Designing an antibody Fv against an HxlR family transcriptional regulator

A bulky tryptophan on a helix is the landmark of this site on an HxlR family transcriptional regulator. Beyond it lie more helical surface, a short loop, and strands bearing glutamates and a tyrosine.

The target sequence: MKRSQVDGSDNKENISDSQEPYFGYTLSIISGKWKLLIIYYLIKYGTVRYNELQRLLGKITYKTLSSTLKEMQNDGLVHREEYPQIPPKVEYSLTEKGQSLWPIIQEMCQWGENNKEK

The starting antibody: VH: QVQLQQSGPRLVRPSQTLSLTCAISGDSITLEYAGWSWIRQSPSRGLEWLGRTRYGSRWRNDYAVSVKSRITVNPDTSRNQFTLQLNSVTPEDTALYYCARTPPGIDAPPPDFAYWGQGTLVTVSS VL: QSALTQPASVSGSPGQSITISCTGTSSDVRNLFFYSWYQQHPDKAPKVLLYEGKPASSGVSSRFSGSKSGNTASLTISGLQAEDQADYHCSSLIVNGILVFGGGTKLTVL

Predicted starting complex, target first:
Amino acid sequence: MKRSQVDGSDNKENISDSQEPYFGYTLSIISGKWKLLIIYYLIKYGTVRYNELQRLLGKITYKTLSSTLKEMQNDGLVHREEYPQIPPKVEYSLTEKGQSLWPIIQEMCQWGENNKEK
Amino acid sequence: QVQLQQSGPRLVRPSQTLSLTCAISGDSITLEYAGWSWIRQSPSRGLEWLGRTRYGSRWRNDYAVSVKSRITVNPDTSRNQFTLQLNSVTPEDTALYYCARTPPGIDAPPPDFAYWGQGTLVTVSS
Amino acid sequence: QSALTQPASVSGSPGQSITISCTGTSSDVRNLFFYSWYQQHPDKAPKVLLYEGKPASSGVSSRFSGSKSGNTASLTISGLQAEDQADYHCSSLIVNGILVFGGGTKLTVL
């Protein structure tokens, strides 16, 4: 039996691949302070310029927003479009995959509505 | 104050292209993230949003699934107007057509109220 | 087949209050976004009354009020008057700015 000697000694990030692949996968792409908020604003507002998205999020730094959006792009959740004008404009929107998270976001909103005291 | 003035033919034969124009005064069509839409109304289906053009970093179009294969909405910045083209029409496309400014989907101040054109009744018949 | 369901008609007498409902029928409208109410008199374009439950302009009578709970928005007209007789439409944005309308409600003032 070729046990997973390459992967059996791995750390916790392999939980999504070995034990709870579907729930773990979802956690791996939406986890973090900002990703769900970014998805929420892109669902709500559609296509958003980078600096407008930063302003909507408030306290996020340029470095954190840029790295977060790059991760989301690599995960196939957002589409980045750059317009080669001077100065360049960059806009973000959800891909079809990113949009398919909408029912989950709706349930989160509903749960918050039901559980948040005034 | 924004006004929308429609023009275009009122009779179109089946299989042809329905083409309508909406001229805008009082604001620029390039008002960032404002939506410039076509909406139609028929007795059997009520109001039906067809599609929109919107300027951000580029022009973006969104279309209702029901007409997506046949519709084009084109902005014309030099004339401050936008057009509807609906290809391969059938009698089911007979309706009162409106252009409208719908609320932008982004960070604009609470939108100016949606403005509607006067309406154009288009009949699709042989 | 509308993603938003409205009653086909409602009626009321002058001075009464009436309520018109607008209910999302799919997962895309489970929490209405950018929802609006429109009034349309015969042979006229629709006129927006409420946007996100608030008057769309200072010209909208305070007799028109709106509320939302989950996937249902409500338009209430108090102190019903003859000129309120019209068609009433709700709308909502869904994903990526796709706009949908309800089927419309004819209000008859008796």

Every structure and outcome here is computed, and none has been checked by experiment. Numbering runs sequentially along each chain. Antibody residues are marked heavy or light, and all others belong to the target.

Should we worry that heavy R60Y with light V29A might wreck binding? No, predicted binding is about the same. In CDR-H2, the arginine forms salt bridges with target E81 and E91, whereas the tyrosine rests against target E52 in a shifted pose. Light V29 has only a glancing contact with Q106 to lose. The starting design remains the current lead.

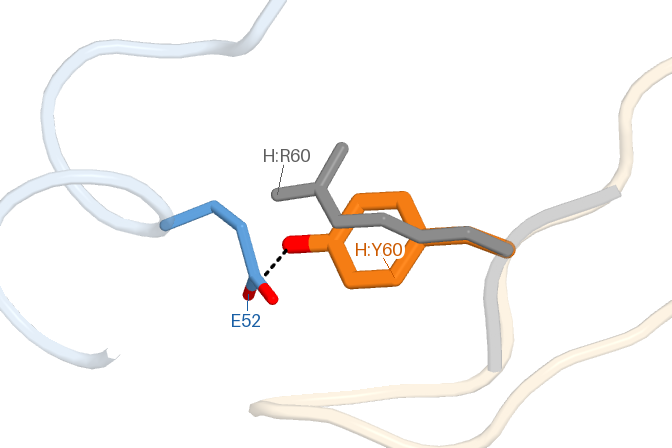
Heavy R60Y near target E52, with the old binder laid onto the new pose, the old side chain gray, the new one orange and the target blue. The close-ups each come from a single predicted structure, whose polar contacts are dashed; the text goes by what most predictions agree on, which may be fewer bonds.

So if we introduce heavy G105D and light N96D, does binding go down? Yes, it is predicted to drop. The original residues, in CDR-H3 and CDR-L3, lightly graze the target around I43 to G46. The mutant cannot be placed reliably, so contacts offer no explanation, though added negative charge may fit poorly here.

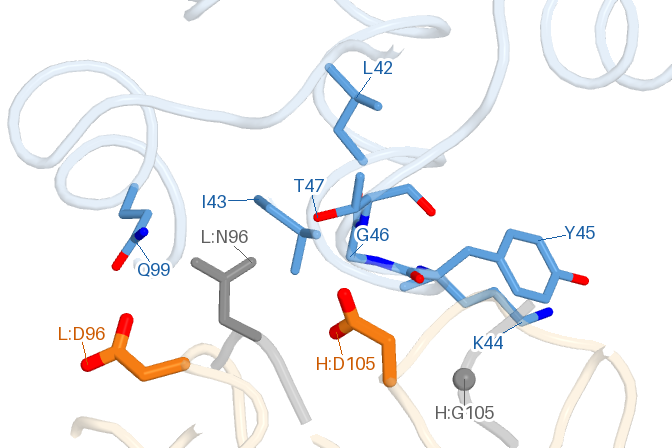
Light N96D and heavy G105D laid onto the earlier pose, near target L42 to T47 and Q99.

Is light G97Q predicted to improve on the current lead? Yes, it is an improvement. This CDR-L3 glycine makes no lasting contact, while glutamine hydrogen bonds to the backbone of target I43 and K44 and lies against Y45 and G46. Its amide probably satisfies backbone groups exposed where the helix ends. We carry the mutation forward.

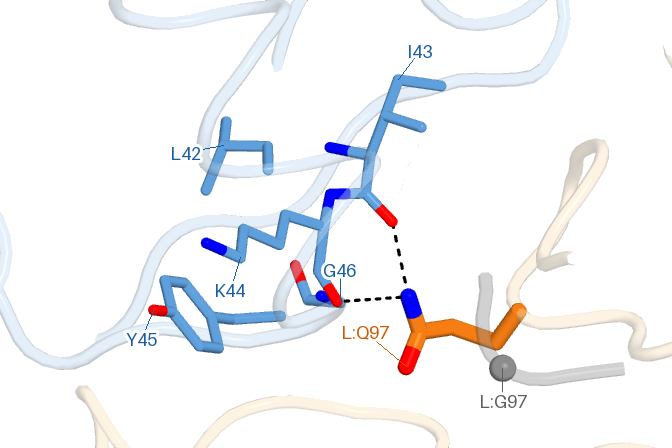
Light G97Q beside target L42 to G46.

How should we rate heavy S57K with light D28W? Very harmful to predicted binding, most likely. The CDR-H2 serine sits against target Y83 and hydrogen bonds to E91, while light D28 has no stable partner. No reliable pose emerges for the mutant. Lysine may be too long for the serine's niche, but the tryptophan could share the blame.

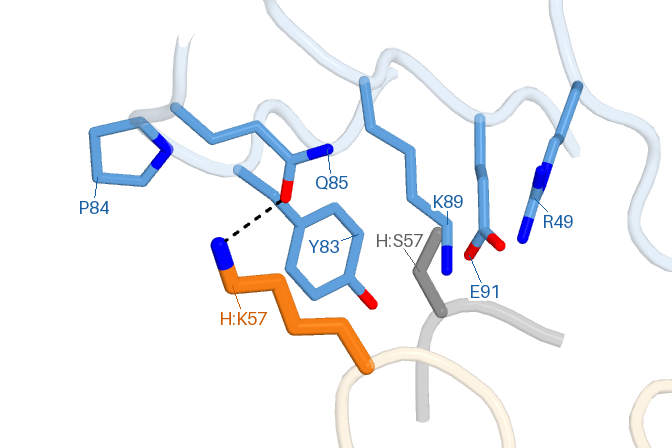
Heavy S57K among target R49, Y83, K89 and E91.

Does the mutant with light F33N and light Q97I lose or gain affinity? It loses predicted affinity. Asparagine in CDR-L1 still meets target W102, as phenylalanine does. Isoleucine, however, cannot supply the glutamine's hydrogen bonds and only brushes I43 and G46. That plausibly explains the loss, although the mutations are not separated.

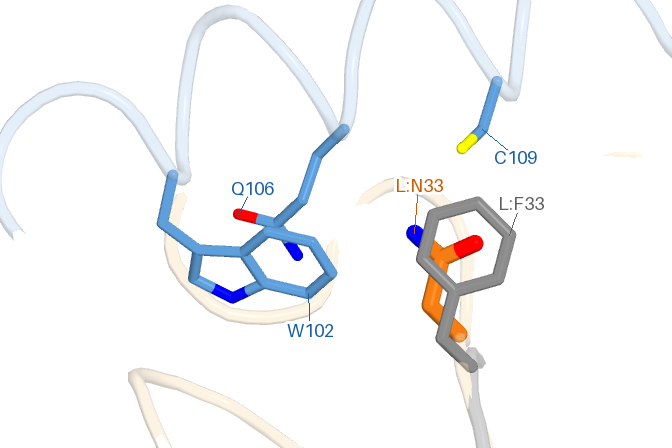
Light F33N near target W102, Q106 and C109.

Would light R30S disrupt binding? No, modelled binding looks undisturbed. A salt bridge from CDR-L1 to target E107 gives way to a faint touch on Q106, which suggests that this charge pair contributes little. The current lead keeps its arginine.

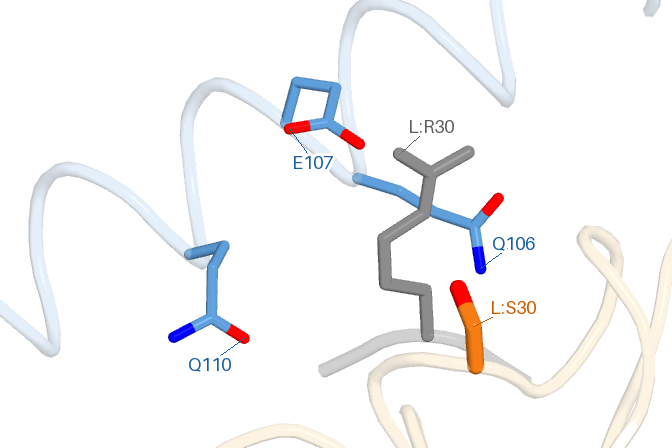
Light R30S near target Q106, E107 and Q110.

Is there reason to fear heavy P111Y with light F33I? No, the pair is predicted to enhance binding. Where phenylalanine leans on W102 alone, isoleucine nestles among target Y40, W102, Q106 and C109, so its branched shape may suit this patch better. The new CDR-H3 tyrosine just reaches K44, where proline has no lasting contact. Elsewhere, light E52 gains a salt bridge with target K44, and light K68 with target E113. Neither mutation can claim sole credit, and both join the current lead.

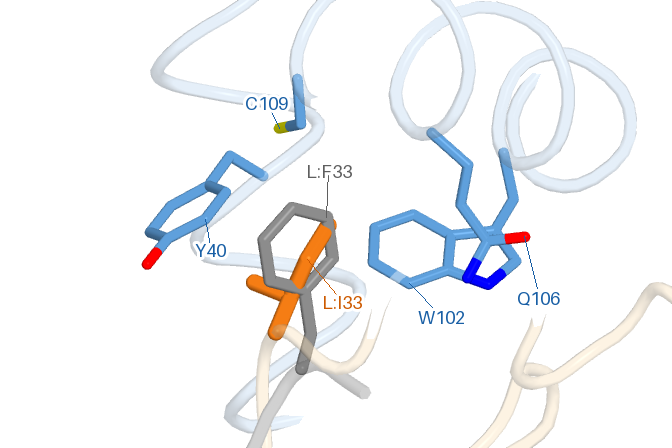
Light F33I among target Y40, W102, Q106 and C109.

If we now make heavy R60M, does binding fall? Yes, the prediction falls sharply. Methionine gives up the arginine's salt bridges to target E81 and E91, its hydrogen bond to Y83 and its contact with T47, and the pose moves. Since tyrosine is tolerated in an earlier background, the missing ingredient may be a hydrogen-bonding group more than a charge.

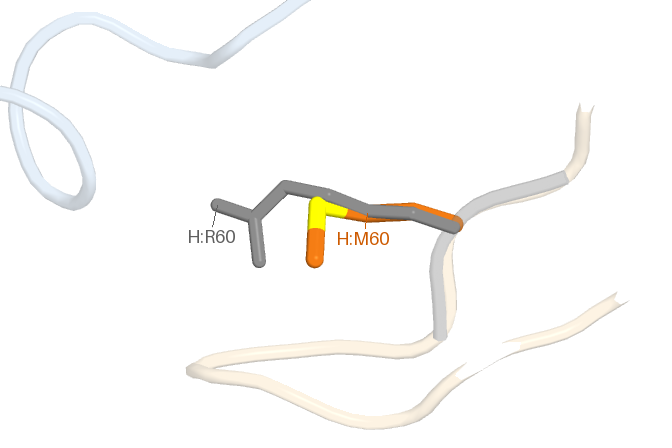
Heavy R60M, with the old binder laid onto the new pose and no target residue close enough to draw.

Are heavy R60H and heavy I106L together expected to beat the current lead? Yes, they are a step forward. Histidine keeps the contact with target T47 and hydrogen bonds to E91, so the arginine's salt bridges appear dispensable. In CDR-H3, leucine stays on Y45, adds a backbone hydrogen bond to it, and trades target R55 and L56 for V48 and E52. Heavy Y33 and heavy R54 also gain hydrogen bonds to the target loop's backbone. Both mutations are kept, their separate shares unknown.

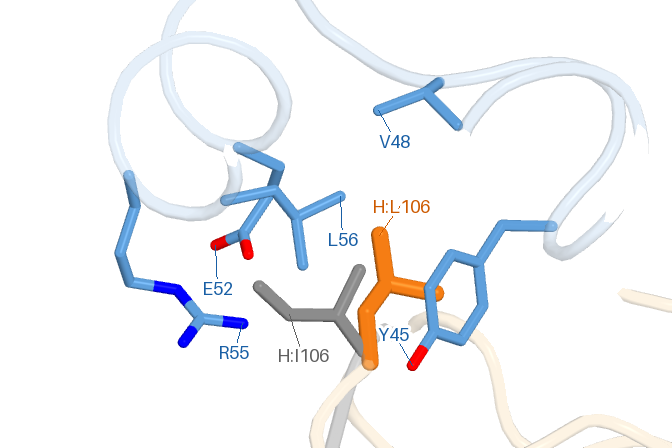
Heavy I106L among target Y45, V48, E52, R55 and L56.

What is the verdict on heavy G56D with heavy P110I? Most likely a large loss in predicted binding. Aspartate gains a salt bridge with target R49, which glycine hardly reaches, but isoleucine loosens the proline's fit against K44 and Y45. Heavy S57 also loses its hydrogen bonds to E91. The new charge pair apparently cannot repay these losses, whichever mutation causes them.

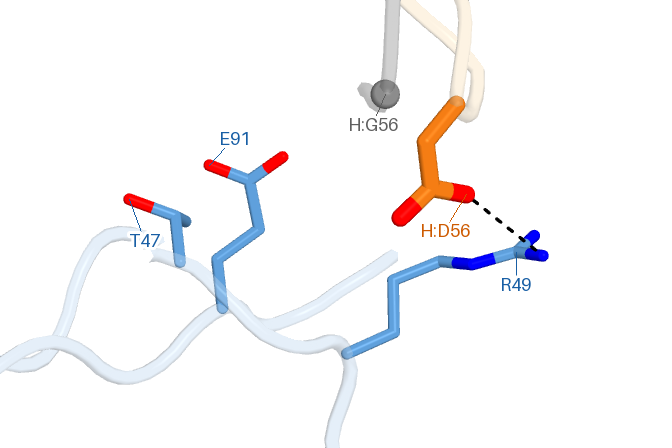
Heavy G56D near target T47, R49 and E91.

Does light N31F gain affinity or lose it? Neither, by the prediction. The CDR-L1 asparagine hydrogen bonds with target Q106, Q110 and E113, while phenylalanine lies across Q106, E107 and Q110. Broader packing seems to offset the lost polar contacts, and the current lead stands.

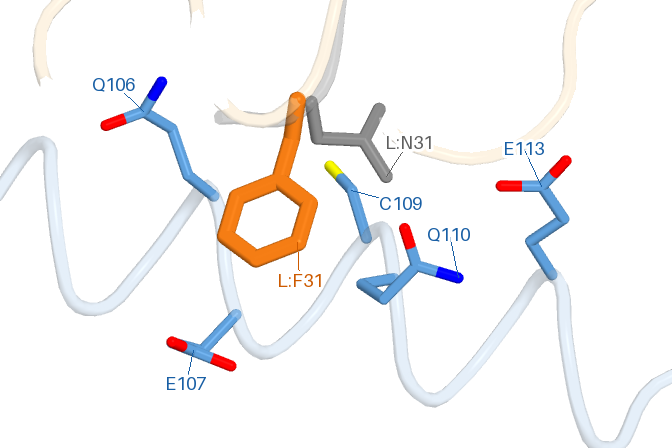
Light N31F beside target Q106, E107, Q110 and E113.

Would heavy G56T with heavy A108S disturb binding? No, it looks much the same in the model. Threonine adds a hydrogen bond to target E91 as heavy H60 loses its own, perhaps an even trade. Serine in CDR-H3 merely skims Y45, as alanine does. Neither is kept.

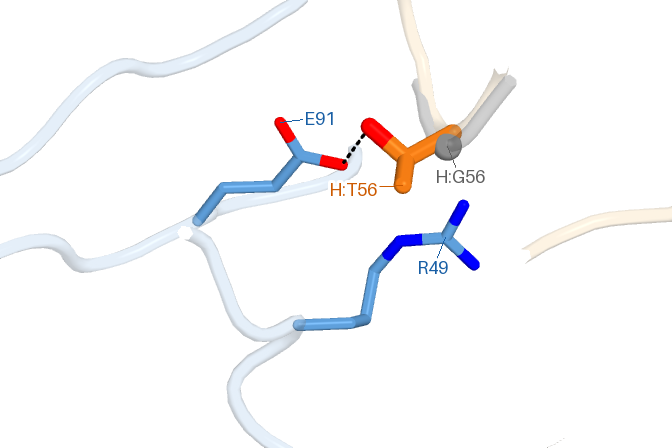
Heavy G56T near target R49 and E91.

Should heavy G56T with light N31F worry us? No, the pair seems to leave predicted binding alone. Threonine again bonds to target E91, and phenylalanine again swaps hydrogen bonds for packing along the helix, while light I33 loses touch with Y40. The current lead is unchanged.

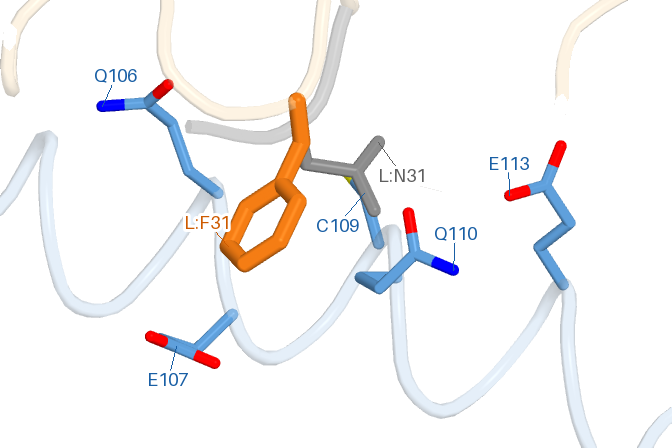
Light N31F with target Q106, E107, C109, Q110 and E113.

And with heavy G56T alone, does binding go down? No, it is predicted to hold steady. Threonine makes the hydrogen bond to target E91 that glycine lacks, but heavy H60 lets go of E91 and heavy R54 of the T47 backbone. The contacts seem only to be redistributed, so glycine stays.

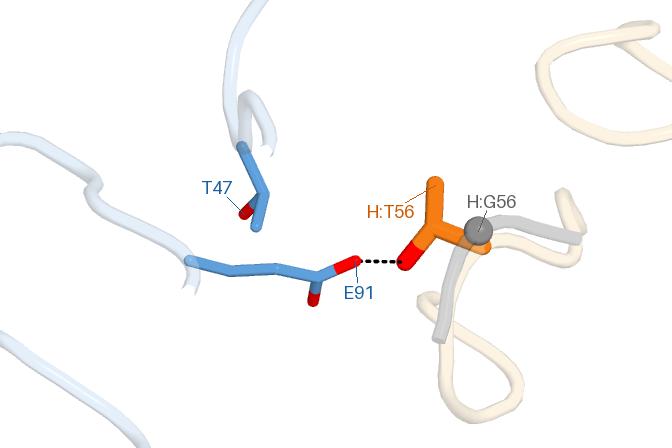
Heavy G56T near target T47 and E91.

The best design overall carries heavy R60H, I106L and P111Y with light F33I and G97Q. Its interface is modelled with confidence, and its predicted binding is far better than that of the starting antibody.

Its sequence: VH: QVQLQQSGPRLVRPSQTLSLTCAISGDSITLEYAGWSWIRQSPSRGLEWLGRTRYGSRWHNDYAVSVKSRITVNPDTSRNQFTLQLNSVTPEDTALYYCARTPPGLDAPPYDFAYWGQGTLVTVSS VL: QSALTQPASVSGSPGQSITISCTGTSSDVRNLIFYSWYQQHPDKAPKVLLYEGKPASSGVSSRFSGSKSGNTASLTISGLQAEDQADYHCSSLIVNQILVFGGGTKLTVL

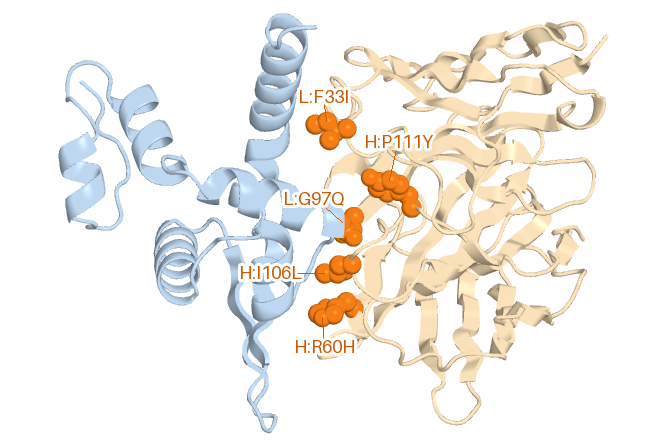
The whole final complex, with the target pale blue, the binder pale orange and side chains that differ from the start as orange spheres.

What, then, does this target want? Around target I43 to G46, the predictions favor glutamine at light 97 to bond with the backbone, the only gain traced to a single mutation. They favor branched hydrophobic side chains at light 33, beside W102, and at heavy 106, against Y45 and V48, though each arrives with a partner mutation. Facing E91, they favor a small polar serine at heavy 57 and a hydrogen-bonding residue such as histidine at heavy 60.

Light 30 and light 31 tolerate the changes tried, and heavy 56 accepts threonine. The predictions disfavor methionine at heavy 60. On the weaker evidence of paired mutations, they also warn against lysine at heavy 57, acids at heavy 105 and light 96, and giving up the packing of heavy P110. Judge each new contact together with those it displaces.